Designing a nanobody against an amino-acid acetyltransferase

The target is an amino-acid acetyltransferase from Actinomycetes, possibly one domain of it: MATGRILRALPSWFGLEEAVRDYVGDASVLPSYLAVSGSATIGVALVRRHFPESAELHLIAVHPDARGSGAGTLLLNAVEEDLRCAGVRLLQVKTIGASYEHEGYAQTRGFYRARGFLPVAEMRGLVWDGPTLLLVKVIAPDP

The starting nanobody, numbered sequentially along its chain rather than by an antibody scheme: QVQLQESGGGLVQAGGSLRLSCAASGNIVVVINMGWYRQAPGKEREFVAAIKTNGGTNYADSVKGRFTISRDNAKNTVYLQMNSLKPEDTAVYYCASTSGAYWGQGTQVTVSS

Predicted starting complex, target first:
Amino acid sequence: MATGRILRALPSWFGLEEAVRDYVGDASVLPSYLAVSGSATIGVALVRRHFPESAELHLIAVHPDARGSGAGTLLLNAVEEDLRCAGVRLLQVKTIGASYEHEGYAQTRGFYRARGFLPVAEMRGLVWDGPTLLLVKVIAPDP
Amino acid sequence: QVQLQESGGGLVQAGGSLRLSCAASGNIVVVINMGWYRQAPGKEREFVAAIKTNGGTNYADSVKGRFTISRDNAKNTVYLQMNSLKPEDTAVYYCASTSGAYWGQGTQVTVSS
């Protein structure tokens, strides 16, 4: 419910209804994180576990009305804390690579880079015909 | 950072009911998998119930059928409805994230015979 509402408010990133439905289905089975302000759900993150050592940030999205609120950072922090406690060492994310010009995705890459995600590779034809940038954040073990 | 505050504990006669609440505070709160745990004097802390962000629940065998965990994401609150209470349910009850990253300070439940 909340996942679909948020994604449909972001048609520049989530313009295909089939993809939105896939994410909504994923939200019912994957570890999910909701950012709530008052009574309103304003953000979502979905995490996929691949191996005991590694996980993927499958989706992170913040409702446009909550832009600049810090919700994305709070979602990511919660994901990282859970993964750290679970012994996960690597958190990957796939995003649109820089060779495809789009201001929104440039901001997304900036968000990840500012939070310690490191570029690993840019690949074409992986999840779409264009470039995909693979980023990985190393999760420090408990002190 | 998530701060958790339990409430709703107290003294109740055997066979009675209590409803515990666990409220998360902050301008923006992230909804995560949550659980209730309890610790009786001289015993180790034990699992009671958990609720996932998708609503899935699970319970310790000792409380199945008597306790119900629920959540209201709009209020950022997780509840534990405790029915048919027994003296052996006497403990400090804690809410916590299931990862162990966040813990409340606890609320006392005392069940008299």

All structures and outcomes described here are computed predictions, and none has been measured.

Problem: How does the nanobody fare with two edits, isoleucine 28 to leucine in CDR1 and serine 99 to asparagine in CDR3?

Solution: The mutant ranks worse than the starting design. The binder's Ile28 nestles among the target's Ala35, Ile42, Ser69, Ala71 and Leu74, while its Ser99 hydrogen-bonds to the target's Asp82. The mutant cannot be placed reliably on the target. Leucine's different branching or asparagine's extra length may spoil the fit, but the two effects cannot be separated.

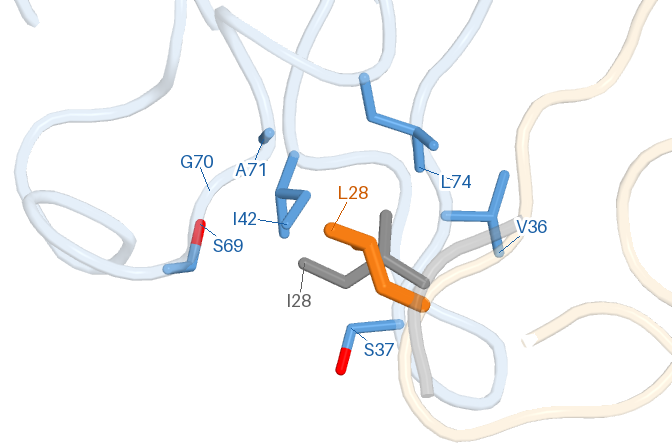
Isoleucine 28 to leucine near the target's Ile42, Ser69, Ala71 and Leu74, with the old side chain gray, the new one orange and the target's residues blue. Throughout, dashed lines are the polar contacts of just the one model drawn; some don't hold up in repeat predictions, and the text doesn't count them.

Problem: What follows from changing the binder's valine 30 to alanine, in CDR1?

Solution: This mutant scores far below the starting design. Val30 lies against Tyr33 on a target strand and Leu74, Leu75 and Ala78 on a target helix. With alanine, the model finds no dependable binding arrangement. Removing two methyl groups probably leaves this hydrophobic hollow underfilled.

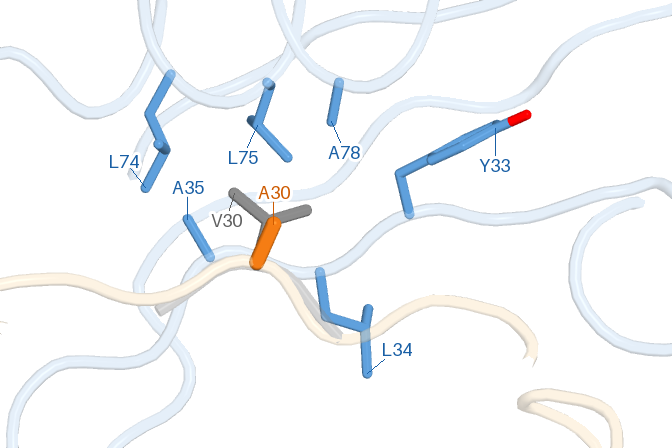
Valine 30 to alanine, with the target's Tyr33, Leu74, Leu75 and Ala78.

Problem: Suppose the binder takes isoleucine 32 to glycine in CDR1 along with threonine 53 to valine in CDR2. Where does it rank?

Solution: It ranks lower, so the starting design stays. The binder's Ile32 rests on the target's Tyr33, and its Thr53 hydrogen-bonds to the target's Ser32. The mutant's position on the target is uncertain. Glycine removes a hydrophobic side chain and loosens the backbone, while valine removes a hydroxyl, and this mutant alone cannot say which matters.

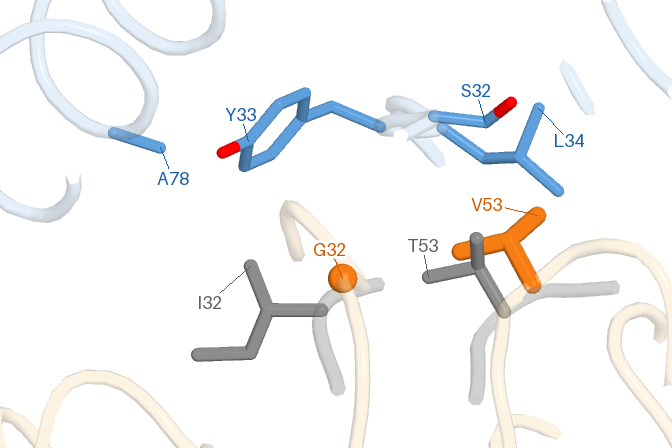
Isoleucine 32 to glycine and threonine 53 to valine, with the target's Ser32, Tyr33 and Leu34.

Problem: What is the effect of valine 31 to isoleucine in the binder's CDR1?

Solution: The ranking is about the same, and the edit is not kept. Either residue makes a backbone hydrogen bond with the target's Leu34, in the way neighboring strands pair in a sheet. Isoleucine also lays its side chain against the target's Leu34 and Val36, but that added contact brings no clear advantage.

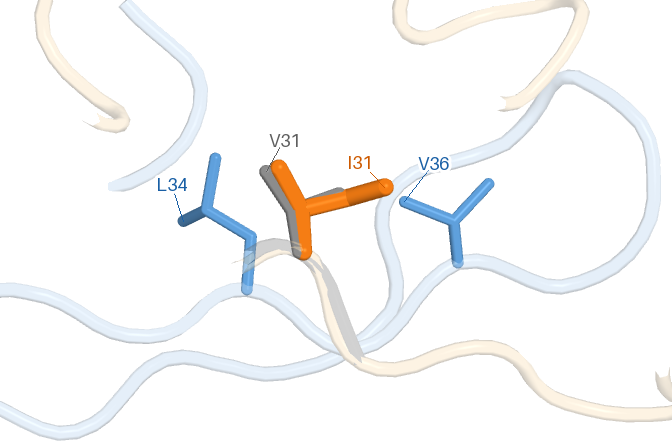
Valine 31 to isoleucine, with the target's Leu34 and Val36.

Problem: How does the binder respond to valine 30 to isoleucine?

Solution: The edit is computed to be favorable, and this mutant becomes the best design so far. Ile30 keeps valine's contacts with the target's Tyr33, Leu74, Leu75 and Ala78, and reaches Ala35 as well. One more carbon seems to fill the hollow between strand and helix more completely, which agrees with the poor showing of the smaller alanine.

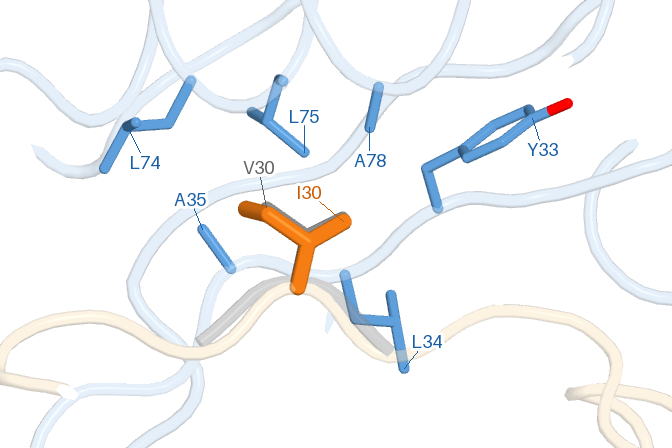
Valine 30 to isoleucine, with the target's Tyr33, Ala35, Leu74, Leu75 and Ala78.

Problem: With Ile30 carried forward, what does glycine 100 to aspartate do in the binder's CDR3?

Solution: By the model, the mutant is less likely to bind than the best design so far. Gly100 only grazes the target's Cys85, and Asp100 makes no lasting contact. So small a change in contacts explains little. The loop may need glycine's flexibility, or a negative charge may be unwelcome near the helix bearing the target's Glu81 and Asp82.

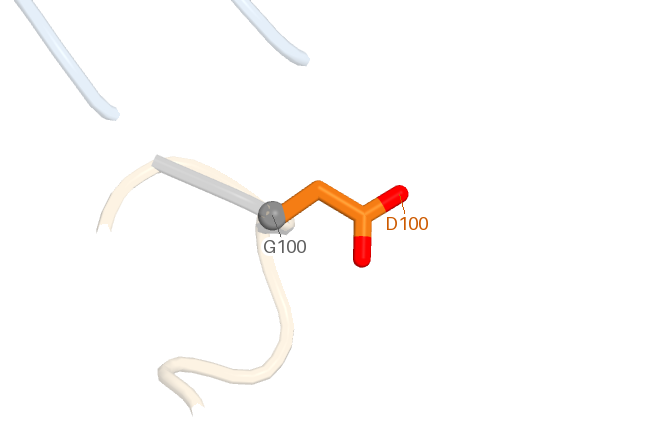
Glycine 100 to aspartate, with no target residue near enough to be drawn.

Problem: What happens when the binder's CDR1 receives both valine 29 to isoleucine and valine 31 to isoleucine?

Solution: The pair ranks worse and is dropped. Binder position 29 keeps its backbone hydrogen bond with the target's Val36, and position 31 keeps its own with Leu34. In the best design so far, Val31 already touches both of those target side chains, so Ile31 gains no new partner. These contacts do not explain the decline. Since Ile31 alone was neutral earlier, Ile29 is the likelier cause, though it is not tested alone.

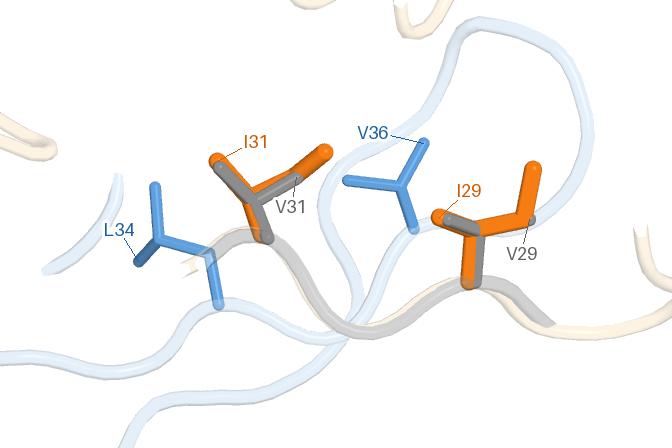
Valine 29 to isoleucine and valine 31 to isoleucine, with the target's Leu34 and Val36.

Problem: Where does alanine 101 to glycine, in CDR3, leave the binder?

Solution: It scores below the best design so far. The binder's Ala101 sits against Glu81 on the target's helix, whereas Gly101 merely brushes Glu81 and Cys85. The methyl group probably supplies a small but useful contact, and glycine may also make the loop harder to hold in place.

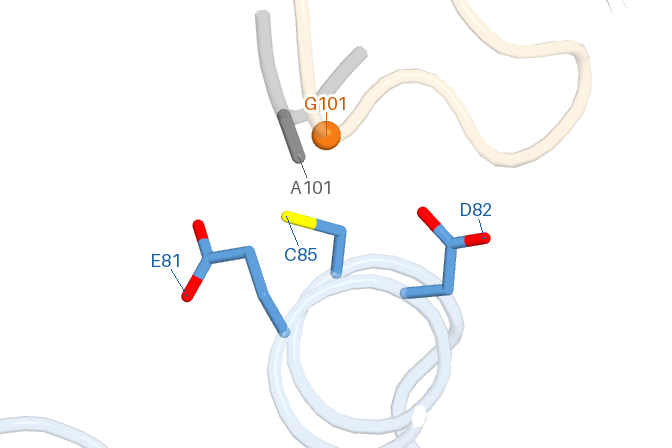
Alanine 101 to glycine, with the target's Glu81, Asp82 and Cys85.

Problem: How does a polar edit, the binder's valine 31 to asparagine, compare?

Solution: The model finds it unfavorable. Asn31 retains the backbone hydrogen bond and side-chain contact with the target's Leu34, but no longer leans on Val36. Farther away, the binder's Ala101 loses its contact with the target's Glu81. An amide is a poor partner for leucine and valine, and it also suits an extended strand less well than valine does, so either property could contribute.

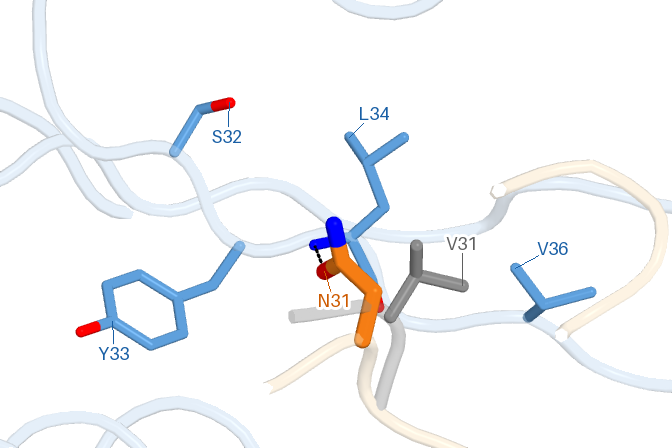
Valine 31 to asparagine, with the target's Leu34 and Val36.

Problem: What comes of combining valine 31 to isoleucine with threonine 53 to valine in the binder?

Solution: This mutant ranks higher and takes over as the best design so far, carrying both edits forward. Ile31 keeps the contacts of Val31. Thr53 hydrogen-bonds to the target's Ser32, including its backbone, and Val53 trades those bonds for close packing against the target's Ser32 and Leu34. The binder's neighboring Asn54 also settles against the target's Ser28.

Hydrogen bonds at a surface compete with water, so covering Leu34 with a nonpolar group may be worth more. The contact changes point toward Val53, but the gain belongs to the pair. The result also suggests that Gly32 was the trouble in the earlier mutant containing Val53.

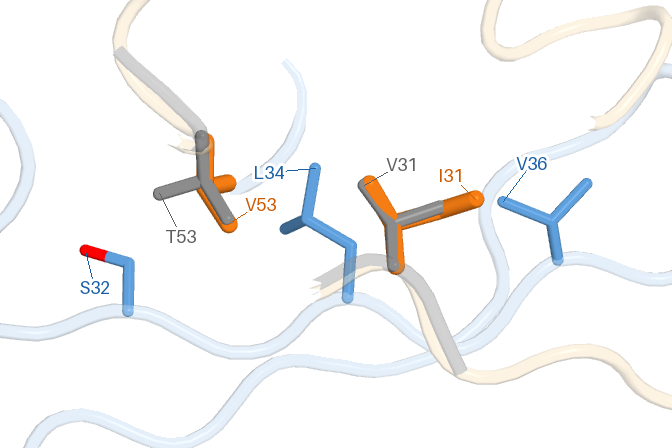
Valine 31 to isoleucine and threonine 53 to valine, with the target's Ser32, Leu34 and Val36.

Problem: How does the binder rank with isoleucine 28 to arginine in CDR1 and asparagine 54 to glutamine in CDR2?

Solution: It ranks far worse, and neither edit stays. The binder's Ile28 occupies the largely nonpolar pocket around the target's Ile42, Ala71 and Leu74, and its Asn54 hydrogen-bonds to the backbone of the target's Ser28. No trustworthy complex emerges for the mutant. A long, charged arginine would be hard to bury in that pocket, and glutamine could overshoot the hydrogen bond, so either may be responsible.

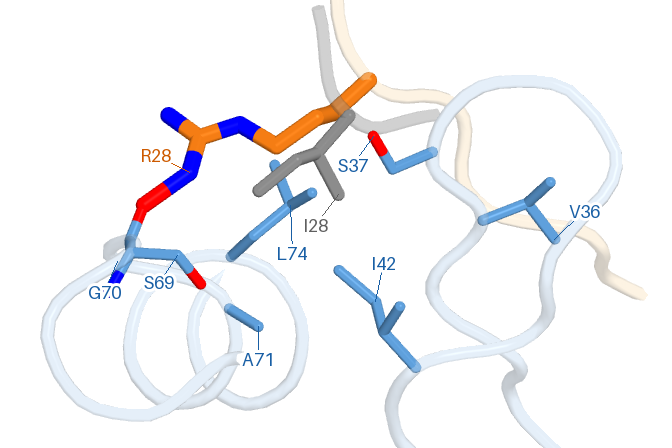
Isoleucine 28 to arginine, with the target's Ile42, Ser69, Ala71 and Leu74.

Problem: What does asparagine 27 to isoleucine, early in the binder's CDR1, change?

Solution: The mutant scores about level with the best design so far and is not adopted. Both residues only skim the target's Val36, Ser37 and Gly38. At this edge of the interface, a hydrophobic side chain apparently finds little to cover.

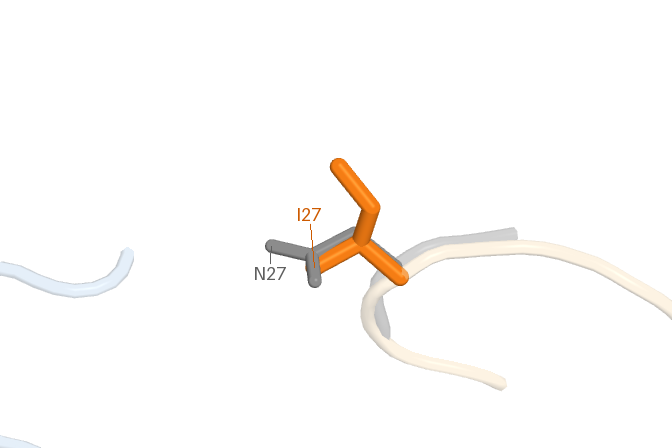
Asparagine 27 to isoleucine, with no target residue close enough to appear.

Problem: How does valine 29 to threonine, a swap of similar size, affect the binder?

Solution: The mutant ranks lower. Thr29 preserves the backbone hydrogen bond with the target's Val36, yet the binder's Ile28 loses contact with the target's Ala35, and its Asn54 no longer rests against the target's Ser28. The edit may subtly shift how the nanobody sits. Together with the earlier Ile29 mutant, this hints that both size and polarity matter here, even though the direct contact is through the backbone.

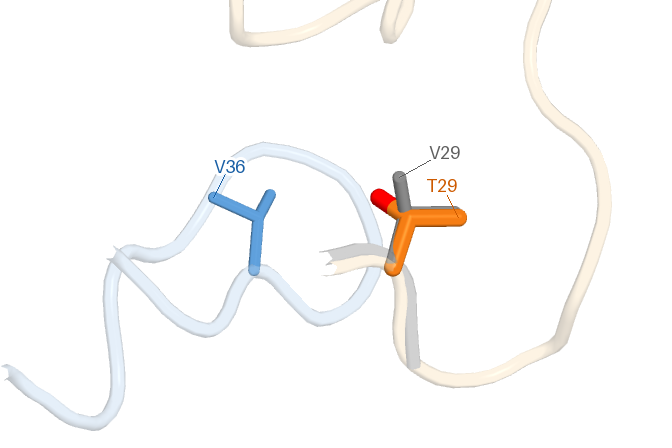
Valine 29 to threonine, with the target's Val36.

Problem: What is the outcome of asparagine 33 to aspartate in the binder's CDR1?

Solution: By the model this mutant is more likely to bind, and it is now the best design so far. The binder's Asn33 has no consistent contact with the target, and Asp33 comes only lightly against the target's Ser32. That is too little to explain the gain. The carboxylate might help position the nanobody's own loops, but this is conjecture.

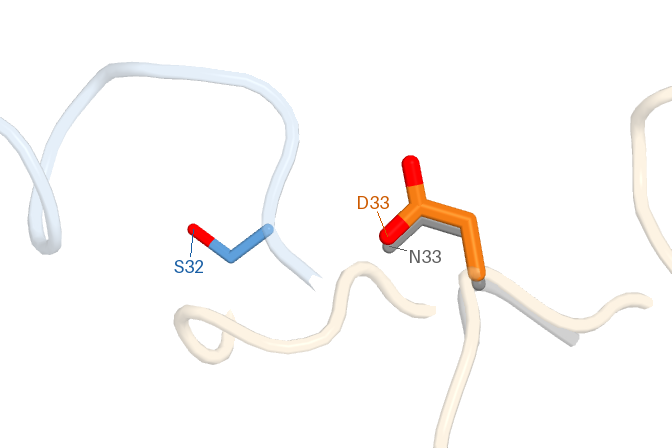
Asparagine 33 to aspartate, with the target's Ser32.

Problem: With Asp33 in place, how does the binder take isoleucine 32 to valine?

Solution: Its rank is essentially unchanged, so Ile32 remains. Val32 rests on the target's Tyr33 just as isoleucine does. A branched hydrophobic side chain of either length appears sufficient for this aromatic ring.

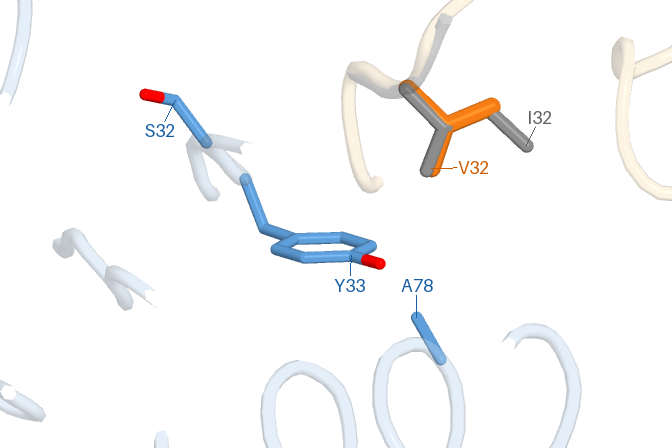
Isoleucine 32 to valine, with the target's Ser32, Tyr33 and Ala78.

Problem: What results from valine 53 to serine in the binder's CDR2?

Solution: The edit is computed to be strongly unfavorable and is discarded. Ser53 hydrogen-bonds to the target's Ser32, much as the original threonine did, but gives up valine's packing against that residue and Leu34. This single edit supports the inference that nonpolar bulk serves this position better than a hydroxyl, even one with a hydrogen-bond partner.

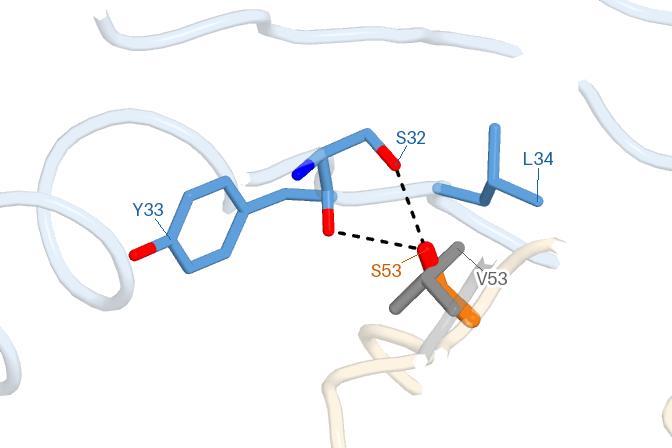
Valine 53 to serine, with the target's Ser32, Tyr33 and Leu34.

Problem: How does the binder do with isoleucine 30 to histidine and serine 99 to asparagine?

Solution: It scores far below the best design so far. The binder's Ile30 fills the hollow lined by the target's Tyr33, Ala35, Leu74, Leu75 and Ala78, and its Ser99 hydrogen-bonds to the target's Asp82. The model cannot dock the mutant with confidence. A flat, polar histidine plausibly fits the hollow badly, but Asn99 appears in two poorly ranked mutants and may share the blame.

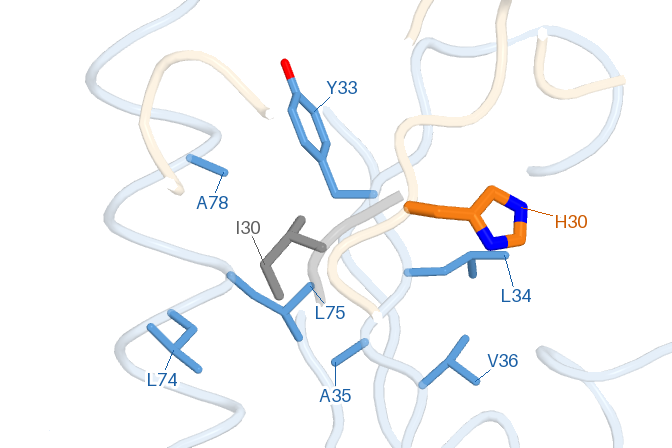
Isoleucine 30 to histidine, with the target's Tyr33, Ala35, Leu74, Leu75 and Ala78.

The best design overall carries valine 30 to isoleucine, valine 31 to isoleucine, asparagine 33 to aspartate and threonine 53 to valine. It ranks far better than the start, and its interface is predicted with moderate confidence.

Its sequence is: QVQLQESGGGLVQAGGSLRLSCAASGNIVIIIDMGWYRQAPGKEREFVAAIKVNGGTNYADSVKGRFTISRDNAKNTVYLQMNSLKPEDTAVYYCASTSGAYWGQGTQVTVSS

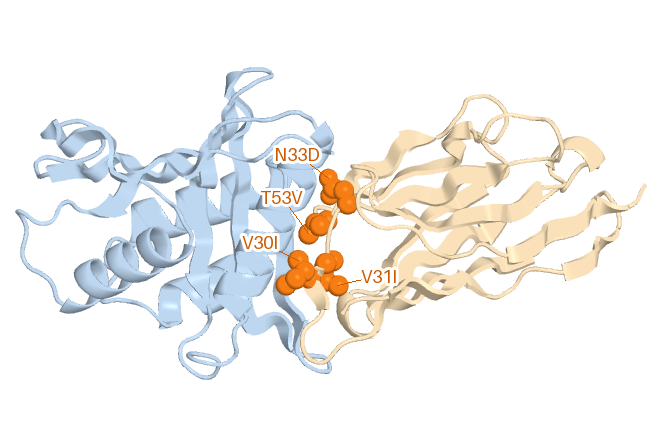
The whole final complex, with the target pale blue, the binder pale orange and the side chains that differ from the start as orange spheres.

The predictions favor a binder whose CDR1 pairs with the target's strand at Leu34 and Val36 while placing branched hydrophobic side chains between that strand and the adjacent helix. On the binder, this means isoleucine at 28 and 30, valine at 29, and valine or isoleucine at 31 and 32. Valine is preferred at 53, against the target's Ser32 and Leu34, and aspartate at 33 for reasons that remain unclear.

Around this core, the predictions favor keeping the binder's Asn54 and Ser99 for hydrogen bonds to the target's Ser28 and Asp82, along with Gly100 and with Ala101, which joins Tyr102 against the target's Glu81. They disfavor shrinking binder positions 30 or 101, putting polar side chains at 29, 31 or 53, and placing aspartate at 100. Arginine or leucine at 28, histidine at 30, glycine at 32, glutamine at 54 and asparagine at 99 also look risky, though each is seen only alongside another edit.